# Fitting a minibinder to the AcnD-accessory protein PrpF

A protein surface that mixes exposed backbone, hydrocarbon and charge poses a problem of exchange: a partner must displace water from all three and offer each something suitable in return. The site considered here, on the putative AcnD-accessory protein PrpF from Pseudomonadota, is such a surface. An 81-residue minibinder meets it by pairing its third strand with a target strand and laying a helix alongside.

Target sequence: MPQIKIPAVYYRGGTSKGIFFKRTDLPAAAQQEGEARDKILLRVLGSPDPYGKQIDGLGNASSSTSKAVISDKSERADHDVDYLFGQVSIDKPFVDWSGNCGNLTAAVGTFAIEQGLVDKSKIPSDGICTVKIWQKNIGKTIIAHVPMQNGAVLETGDFELDGVIFRQPKYKSNF

Starting binder: MSEAVLEIYIDPDRDRVRVVRATRDARLRRELRREFMRALNEMLDEKKPSIRLVIIRGEDGDLVIKVEYDGNYIYLVLPPL

Structure prediction before any mutation:
Amino acid sequence: MPQIKIPAVYYRGGTSKGIFFKRTDLPAAAQQEGEARDKILLRVLGSPDPYGKQIDGLGNASSSTSKAVISDKSERADHDVDYLFGQVSIDKPFVDWSGNCGNLTAAVGTFAIEQGLVDKSKIPSDGICTVKIWQKNIGKTIIAHVPMQNGAVLETGDFELDGVIFRQPKYKSNF
Amino acid sequence: MSEAVLEIYIDPDRDRVRVVRATRDARLRRELRREFMRALNEMLDEKKPSIRLVIIRGEDGDLVIKVEYDGNYIYLVLPPL
């Protein structure tokens, strides 16, 4: 089977941390509700772990660090993006899609802008970018007011380095 | 320093990452993951609101977390399942 590469962003929001995916970057079988989507999120966070440590993934052994977000351009004409939140169980093979995470909600607007999910004509070079978010889990509208400076999101401060650089790392004892 | 814990090769012609060797010592693997997560969380808590990752599932079922940092890449290799 060929190698699968999924771009993601690991965000801090308040006391929460979560892994964010653009829906269209997920494997096709995982782009919709179902077992395939849940299995990817479980695997990435290192769940289920009966010892509650998540040492085989990105989860950090607490509910506040076992979280995932999937976002896409909205299919609703009156919203910019769709936002889907998953609470990934630490010790059970289960993702809870019934709620929202207020802490990570603040990062959704930034993610949407930086991932090209917001129409570029709506993004000012300076000032506030208003992102209208459809929270799919609970069926609510969230309005994010994202400060911009010089064409960049101000709250992120520094931008990540562009692109993927091909390197041949060899023989590392730690990072 | 004489023994590699992780060997990763990138094939630029095919845009592939191949895990050649990953430690089978569960204690060492757990320690490397702990150090990786501490560095990642320290960065998020002190310097950046977010960090870009690439989640890579290899042909043998290994999960590789690739982190771009300061023009370089750090890889965390996790076993199948």

Every structure and every verdict on binding here comes from computation, not measurement. Each design is built on, and compared with, the best design so far. Residues belong to the binder unless assigned to the target.

## p.Arg16Lys and p.Leu44Lys

Arg16, in the second strand, only grazes target Gln3 and Lys5. Leu44, in the helix, rests against target Tyr10 and Lys17, and its backbone hydrogen-bonds to target Arg12. When both lysines are modeled, the complex is greatly destabilized, and the pair is discarded. No reliable binding arrangement emerges. A charge may be costly where leucine was packed, although the two substitutions cannot be separated.

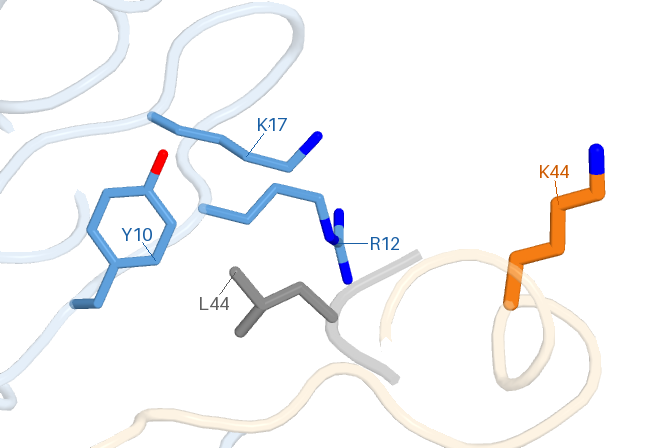
The site of p.Leu44Lys, with the old side chain gray, the new one orange, and target Tyr10, Arg12 and Lys17 blue. The close-ups each come from a single predicted structure, whose polar contacts are dashed; only those that persist from model to model count as bonds in the text.

## p.Ile55Val and p.Ile56Ala

In the third strand, Ile55 pairs its backbone with target Ile6 and touches target Phe21 and Val44, while Ile56 lies against target Gln3 and Lys5. Introducing the smaller residues is predicted to lower binding, so neither is kept. Val55 retains the same partners, but Ala56 loses target Gln3, and the binder shifts, breaking the bonds that Asp15 and Val17 make to the target. Reduced bulk plausibly loosens this end of the interface.

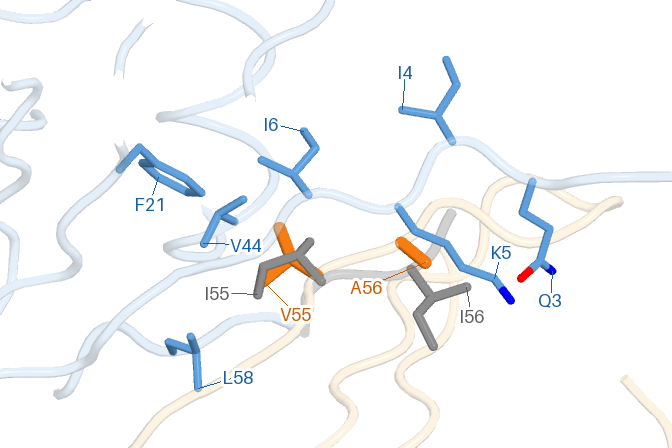
The p.Ile55Val and p.Ile56Ala substitutions with target Gln3, Lys5, Ile6, Phe21 and Val44.

## p.Ile8Phe and p.Ile56Trp

Ile8, in the first strand, brushes target Pro169, and Ile56 contacts target Gln3 and Lys5. In the model, the aromatic pair renders the binder about as sticky as before, and it is not adopted. Phe8 finds no lasting partner, while Trp56 keeps both neighbors. The binder shifts, losing the bonds from Asp15 and Val17 as Leu81 reaches target Gly46. Position 56 appears to tolerate extra bulk.

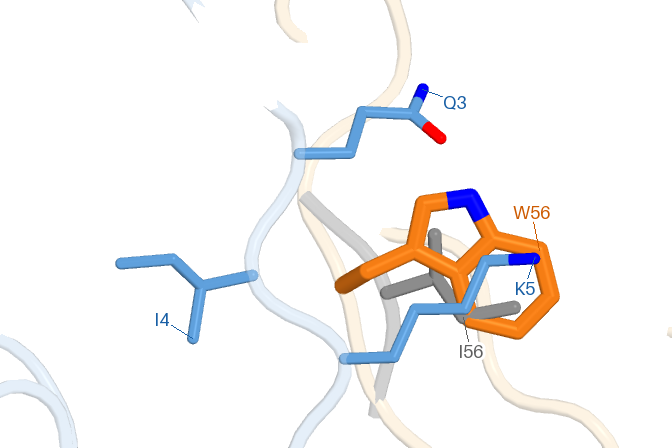
The p.Ile56Trp substitution beside target Gln3, Ile4 and Lys5.

## p.Glu59Lys and p.Ile65Thr

The loop residue Glu59 scarcely reaches target Gln3, whereas Ile65, in the fourth strand, leans on target Leu58. Predicted binding after these substitutions is much weaker, and the starting design stands. The binder can no longer be placed with confidence. Threonine may spoil a nonpolar contact or the binder's own core, though the charge reversal could also contribute.

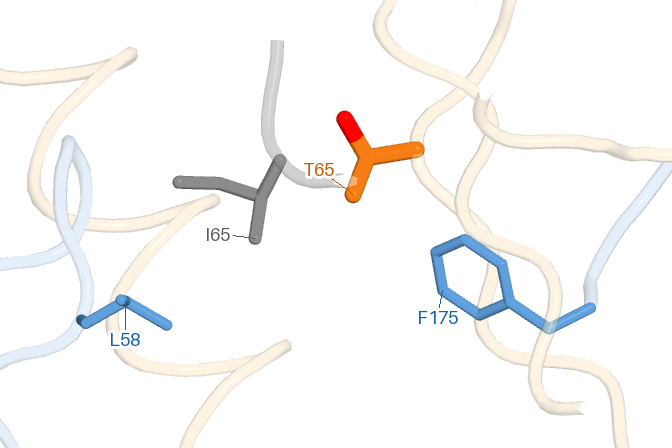
The p.Ile65Thr substitution with target Leu58 and Phe175.

## p.Pro12Met and p.Ile55Asp

Pro12 occupies a loop with no persistent target contact, and Ile55 sits against target Phe21 and Val44. When these substitutions are modeled, the complex is severely destabilized, and both are dropped. There is no dependable structure to inspect, but the likely cost is stripping water from a carboxylate among hydrocarbon side chains.

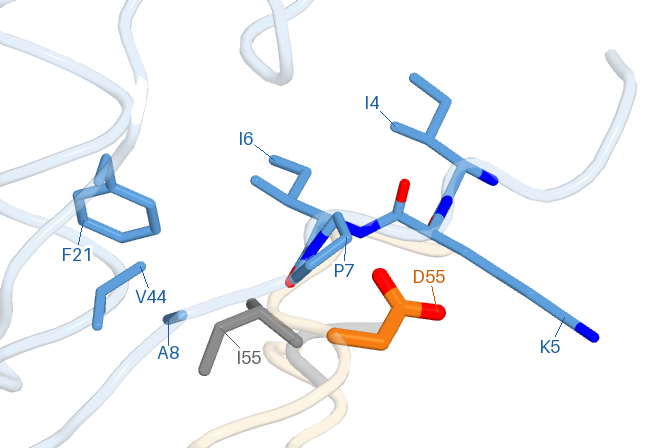
The p.Ile55Asp substitution with target Ile6, Phe21 and Val44.

## p.Asp15Met and p.Ser50Tyr

Asp15, in the second strand, holds target Lys5 through a salt bridge and a backbone hydrogen bond. Ser50, in the third, touches target Tyr11. Introducing this pair is expected to lower binding, and it is set aside. Tyr50 adds packing with target Val9 and Glu155 and hydrogen-bonds to the latter, but Met15 disengages and the shifted binder loses Val17's bond to target Gln3. The new contacts apparently do not repay those lost.

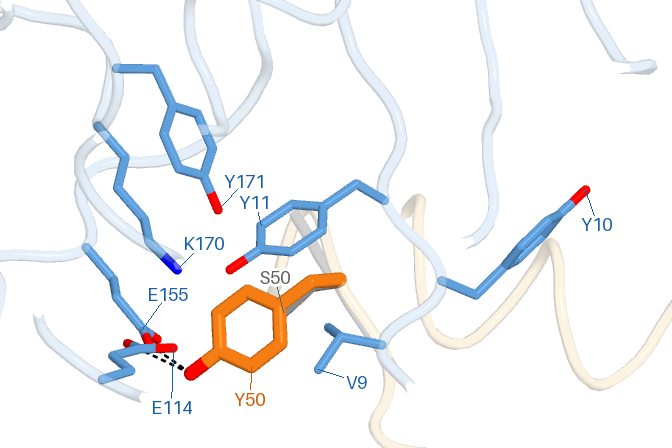
The p.Ser50Tyr substitution among target Val9, Tyr11 and Glu155.

## p.Pro49Asn and p.Ile51Val

Pro49, in the loop before the third strand, makes a backbone hydrogen bond with target Arg12, and Ile51 does likewise with target Tyr10. The substitutions render the modeled binder far stickier, making this the best design so far.

Both backbone bonds persist, and Asn49 adds packing and a side-chain hydrogen bond to target Arg12. The binder resettles: Arg29 pairs with target Asp56 and Lys48 meets target Glu155, while Met37 and Asn41 lose packing contacts. A neutral amide that can accept a bond from arginine is an attractive explanation, but Val51 may share the credit.

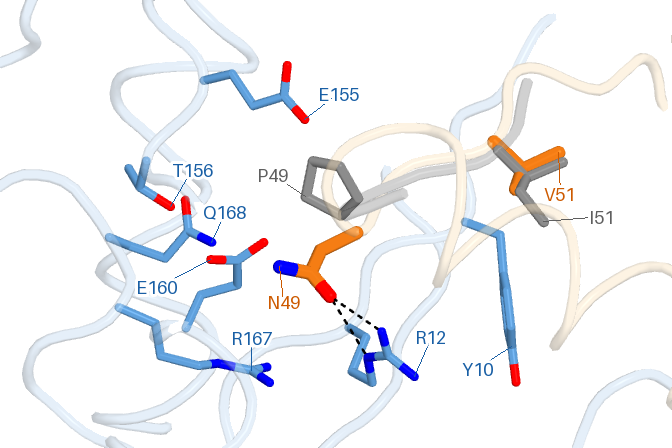
The p.Pro49Asn and p.Ile51Val substitutions with target Tyr10, Arg12 and Glu155.

## p.Gly58Tyr and p.Glu59Ser

Gly58 ends the third strand without a steady partner, and Glu59 now skims target Met1. Computed binding after these substitutions is weaker, so they are not retained. Tyr58 touches target Met1 and hydrogen-bonds to target Gln3, while Ser59 makes only glancing contact. Asn49, Ile56 and Pro79 each lose packing, suggesting that engaging the target's terminus compromises the fit elsewhere.

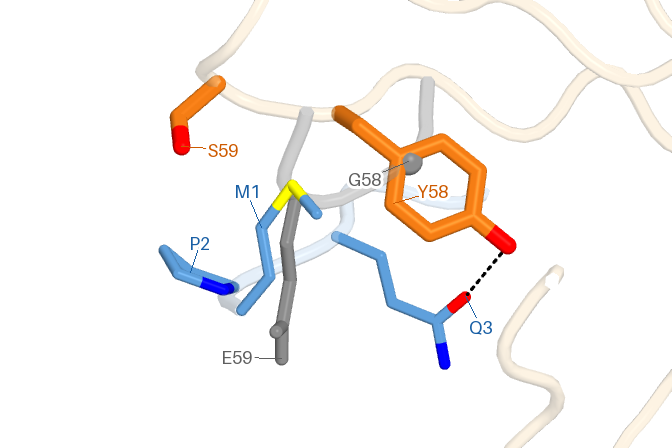
The p.Gly58Tyr and p.Glu59Ser substitutions beside target Met1, Pro2 and Gln3.

## p.Val51Glu and p.Gly58Ser

Val51 pairs through its backbone with target Tyr10, and Gly58 has no regular contact. When glutamate and serine are modeled here, the complex is destabilized, and the pair is rejected. Glu51 preserves the backbone bond, and Ser58 just reaches target Gln3. Packing is redistributed, with Leu44 losing its hold against target Arg12 and Lys17. Glutamate may suit the strand less well than valine, or position 58 may need glycine's flexibility.

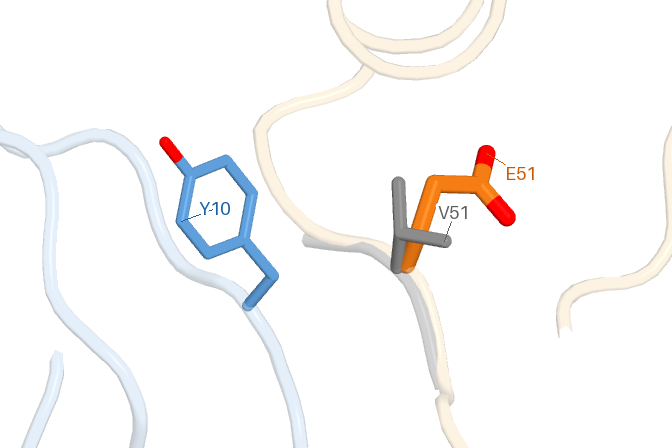
The p.Val51Glu substitution next to target Tyr10.

## p.Leu40Tyr and p.Lys48Leu

Leu40 extends from the helix to target Tyr10, and the loop residue Lys48 lies against target Glu155. Introducing these substitutions is predicted to lower binding sharply, and neither is carried forward. No trustworthy placement results. Tyrosine might crowd the helix contact, while leucine removes a positive charge beside an acidic residue.

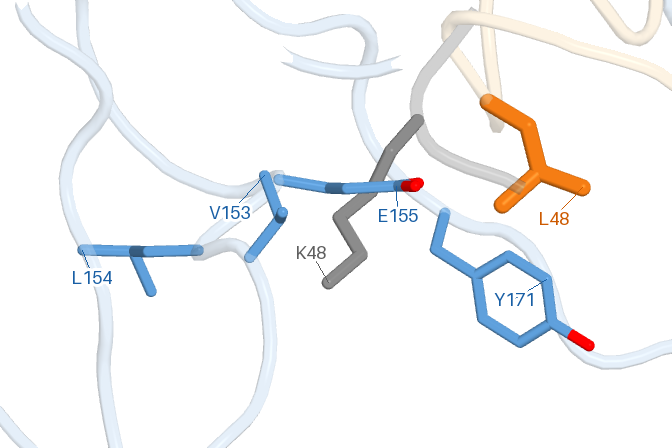
The p.Lys48Leu substitution with target Val153, Leu154 and Glu155.

## p.Arg33Glu and p.Leu81Ile

From the helix, Arg33 hydrogen-bonds to the backbone of target Gln54, Gly57 and Gly59 and rests on target Ile55. The terminal Leu81 touches target Arg43. In the prediction, the substitutions render the binder far less sticky, and they are abandoned. Both new residues keep the packing, but Glu33 makes none of the hydrogen bonds. This is the probable cause, since backbone carbonyls need a donor and a carboxylate offers none.

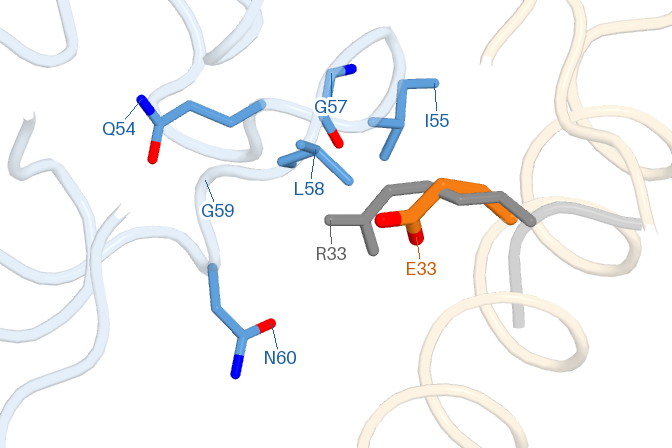
The p.Arg33Glu substitution at target Gln54, Ile55, Gly57 and Gly59.

## p.Asp15Gly and p.Asn49Lys

Asp15 forms its salt bridge with target Lys5, and Asn49 engages target Arg12. Modeled binding after these substitutions is much weaker, leaving the best design so far unchanged. The backbone bonds survive, but Gly15 cannot form a salt bridge, and Lys49 brings a like charge close to target Arg12. Lys48 also leaves target Glu155. Lost attraction and added repulsion probably both contribute.

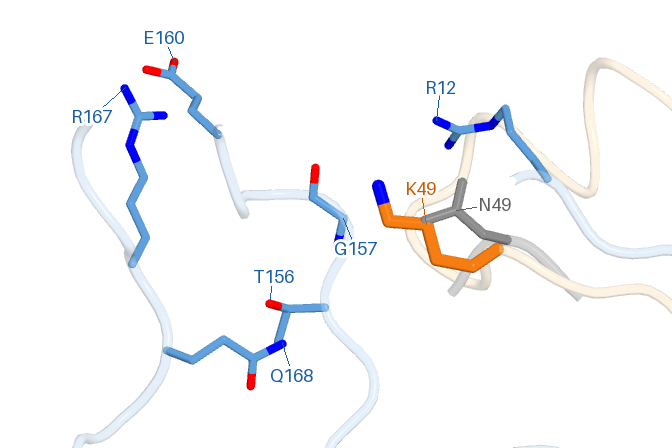
The p.Asn49Lys substitution with target Arg12, Glu160 and Arg167.

## p.Leu40Asn and p.Leu44Phe

Both helix leucines contact target Tyr10, and Leu44 also meets target Arg12 and Lys17. When their replacements are modeled, the complex is strongly destabilized, so the leucines stay. Asn40 hardly reaches target Tyr10, Phe44 loses target Lys17, and Asp45's salt bridge to target Arg12 breaks. Despite new contacts elsewhere, this patch seems to prefer leucine's shape and nonpolar character.

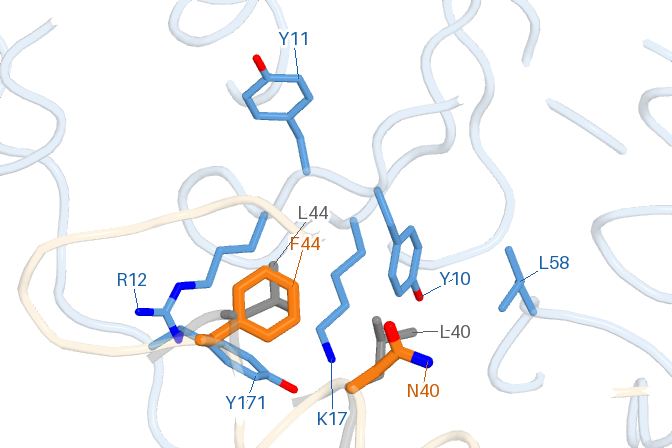
The p.Leu40Asn and p.Leu44Phe substitutions with target Tyr10, Arg12 and Lys17.

## p.Arg16Tyr and p.Asp45Gln

Arg16 lies at the fringe of target Gln3 and Lys5, while Asp45, in the helix, pairs with target Arg12. Introducing tyrosine and glutamine is expected to leave binding essentially intact, and the design is not taken forward. Tyr16 settles against target Gln3, and Gln45 only brushes target Arg12. Either the salt bridge is worth little or new packing offsets its loss.

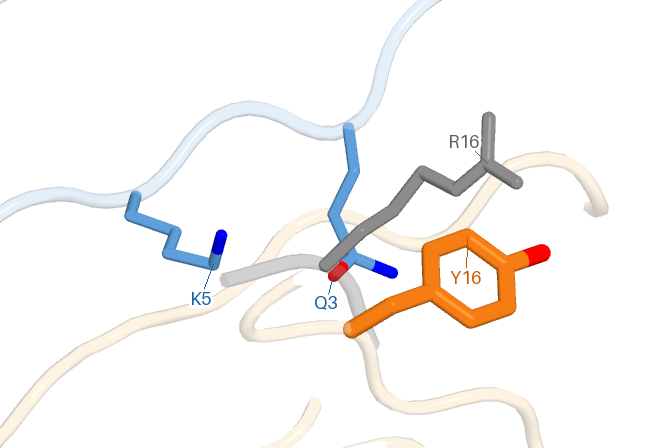
The p.Arg16Tyr substitution beside target Gln3 and Lys5.

## p.Asn49Ser and p.Leu81Asp

Asn49 holds target Arg12 through backbone and side chain, and Leu81 lies on target Arg43. These substitutions render the binder less sticky in the model and are not kept. Asp81 gains a salt bridge to target Arg43, but Ser49 retains only the backbone bond, and Lys48 trades target Glu155 for a backbone bond to target Arg12. Serine may be too short to stand in for asparagine.

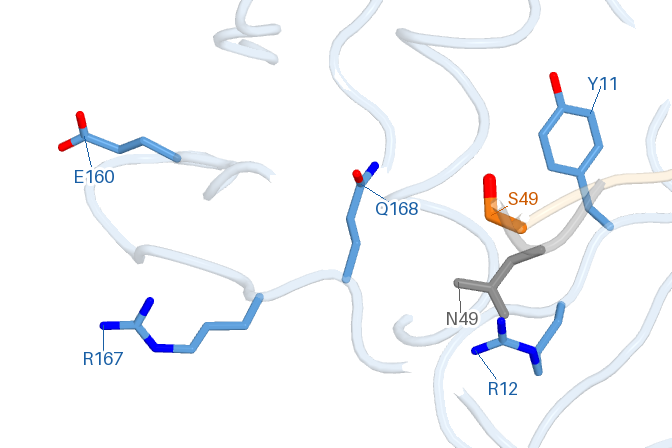
The p.Asn49Ser substitution with target Tyr11 and Arg12.

## p.Arg33Lys and p.Arg57Phe

Arg33 donates hydrogen bonds to target Gln54, Gly57 and Gly59. Arg57, in the third strand, contributes only backbone pairing with target Ile4. Predicted binding after these substitutions is stronger, and this becomes the best design so far.

Lys33 preserves arginine's contacts, as befits another cationic donor. Phe57 keeps the pairing and adds packing against target Ile6, Ile40 and Arg43, while a shift brings Leu53 onto target Tyr10. Burial of the ring is the likeliest source of the gain, although neither substitution is tested alone.

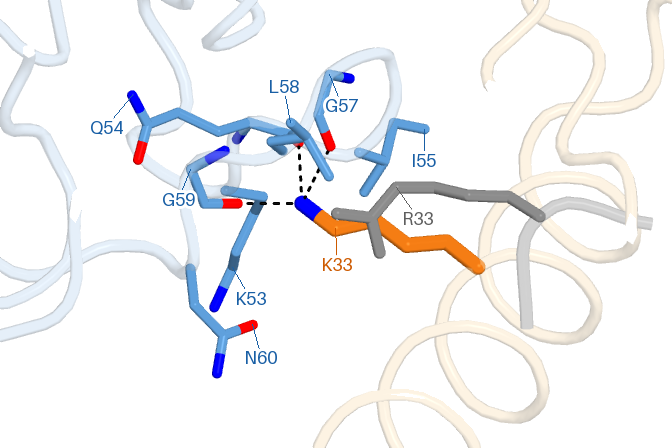
The p.Arg33Lys substitution at target Gln54, Ile55, Gly57 and Gly59.

## p.Leu40Ala and p.Leu81Phe

Leu40 touches target Tyr10, and Leu81 touches target Arg43. When alanine and phenylalanine are modeled in their places, the complex is greatly destabilized, and both are discarded. Phe81 spreads across target Arg43, Gly46, Ser47 and Asp56, but Ala40 loses contact, and the binder moves, breaking the bonds from Asp15 and Val17. A gap beside target Tyr10 may be responsible, or the terminal ring may draw the binder out of position.

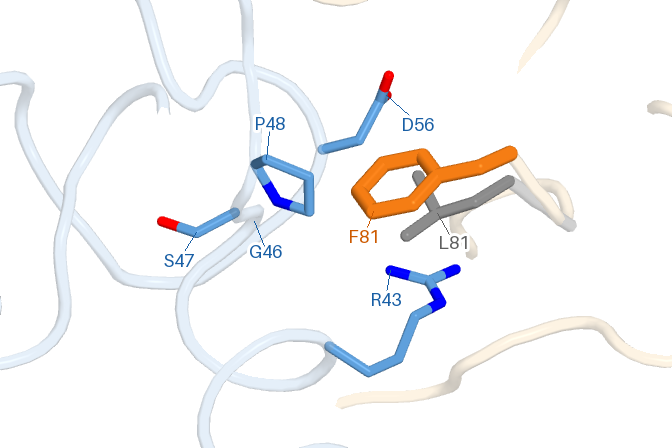
The p.Leu81Phe substitution with target Arg43, Gly46, Ser47 and Asp56.

## The resulting binder

The best design overall carries p.Arg33Lys, p.Pro49Asn, p.Ile51Val and p.Arg57Phe. Its interface is modeled with confidence, and its predicted binding is far stronger than that of the starting design.

Final sequence: MSEAVLEIYIDPDRDRVRVVRATRDARLRRELKREFMRALNEMLDEKKNSVRLVIIFGEDGDLVIKVEYDGNYIYLVLPPL

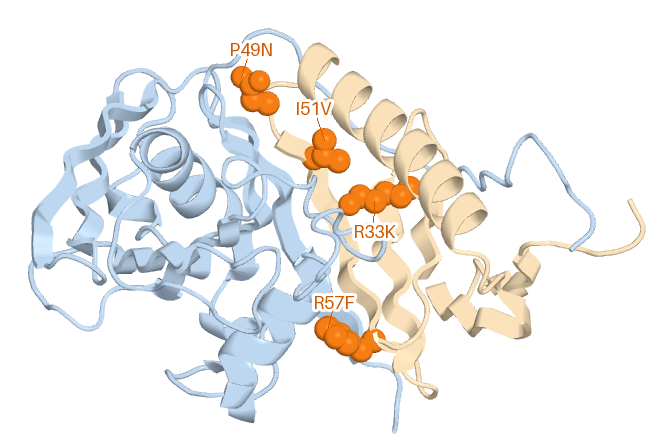
The whole final complex, with the target pale blue, the binder pale orange, and side chains that differ from the start as orange spheres.

## What this target asks of a binder

Because the substitutions come in pairs, preferences at single positions remain inferences. The predictions favor a binder whose backbone pairs with target Arg12, Tyr10, Ala8, Ile6 and Ile4 through positions 49, 51, 53, 55 and 57. Nonpolar side chains accompany this pairing: valine at 51, isoleucine at 55 against target Phe21 and Val44, some bulk at 56, and phenylalanine at 57 against target Ile6 and Ile40. Leucines at 40 and 44 cover target Tyr10, and Ile65 meets target Leu58.

At the polar contacts, the predictions favor a cationic donor at 33, either lysine or arginine, for the target's loop backbone. They also favor asparagine at 49 for target Arg12 and aspartate at 15 for target Lys5.

They disfavor charged or polar groups at the nonpolar contacts, an acid at 33, a positive charge at 49, and larger, smaller or more polar replacements for Leu40. Extra contacts at 50, 58 or 81 bring no predicted benefit in designs that give up established contacts elsewhere.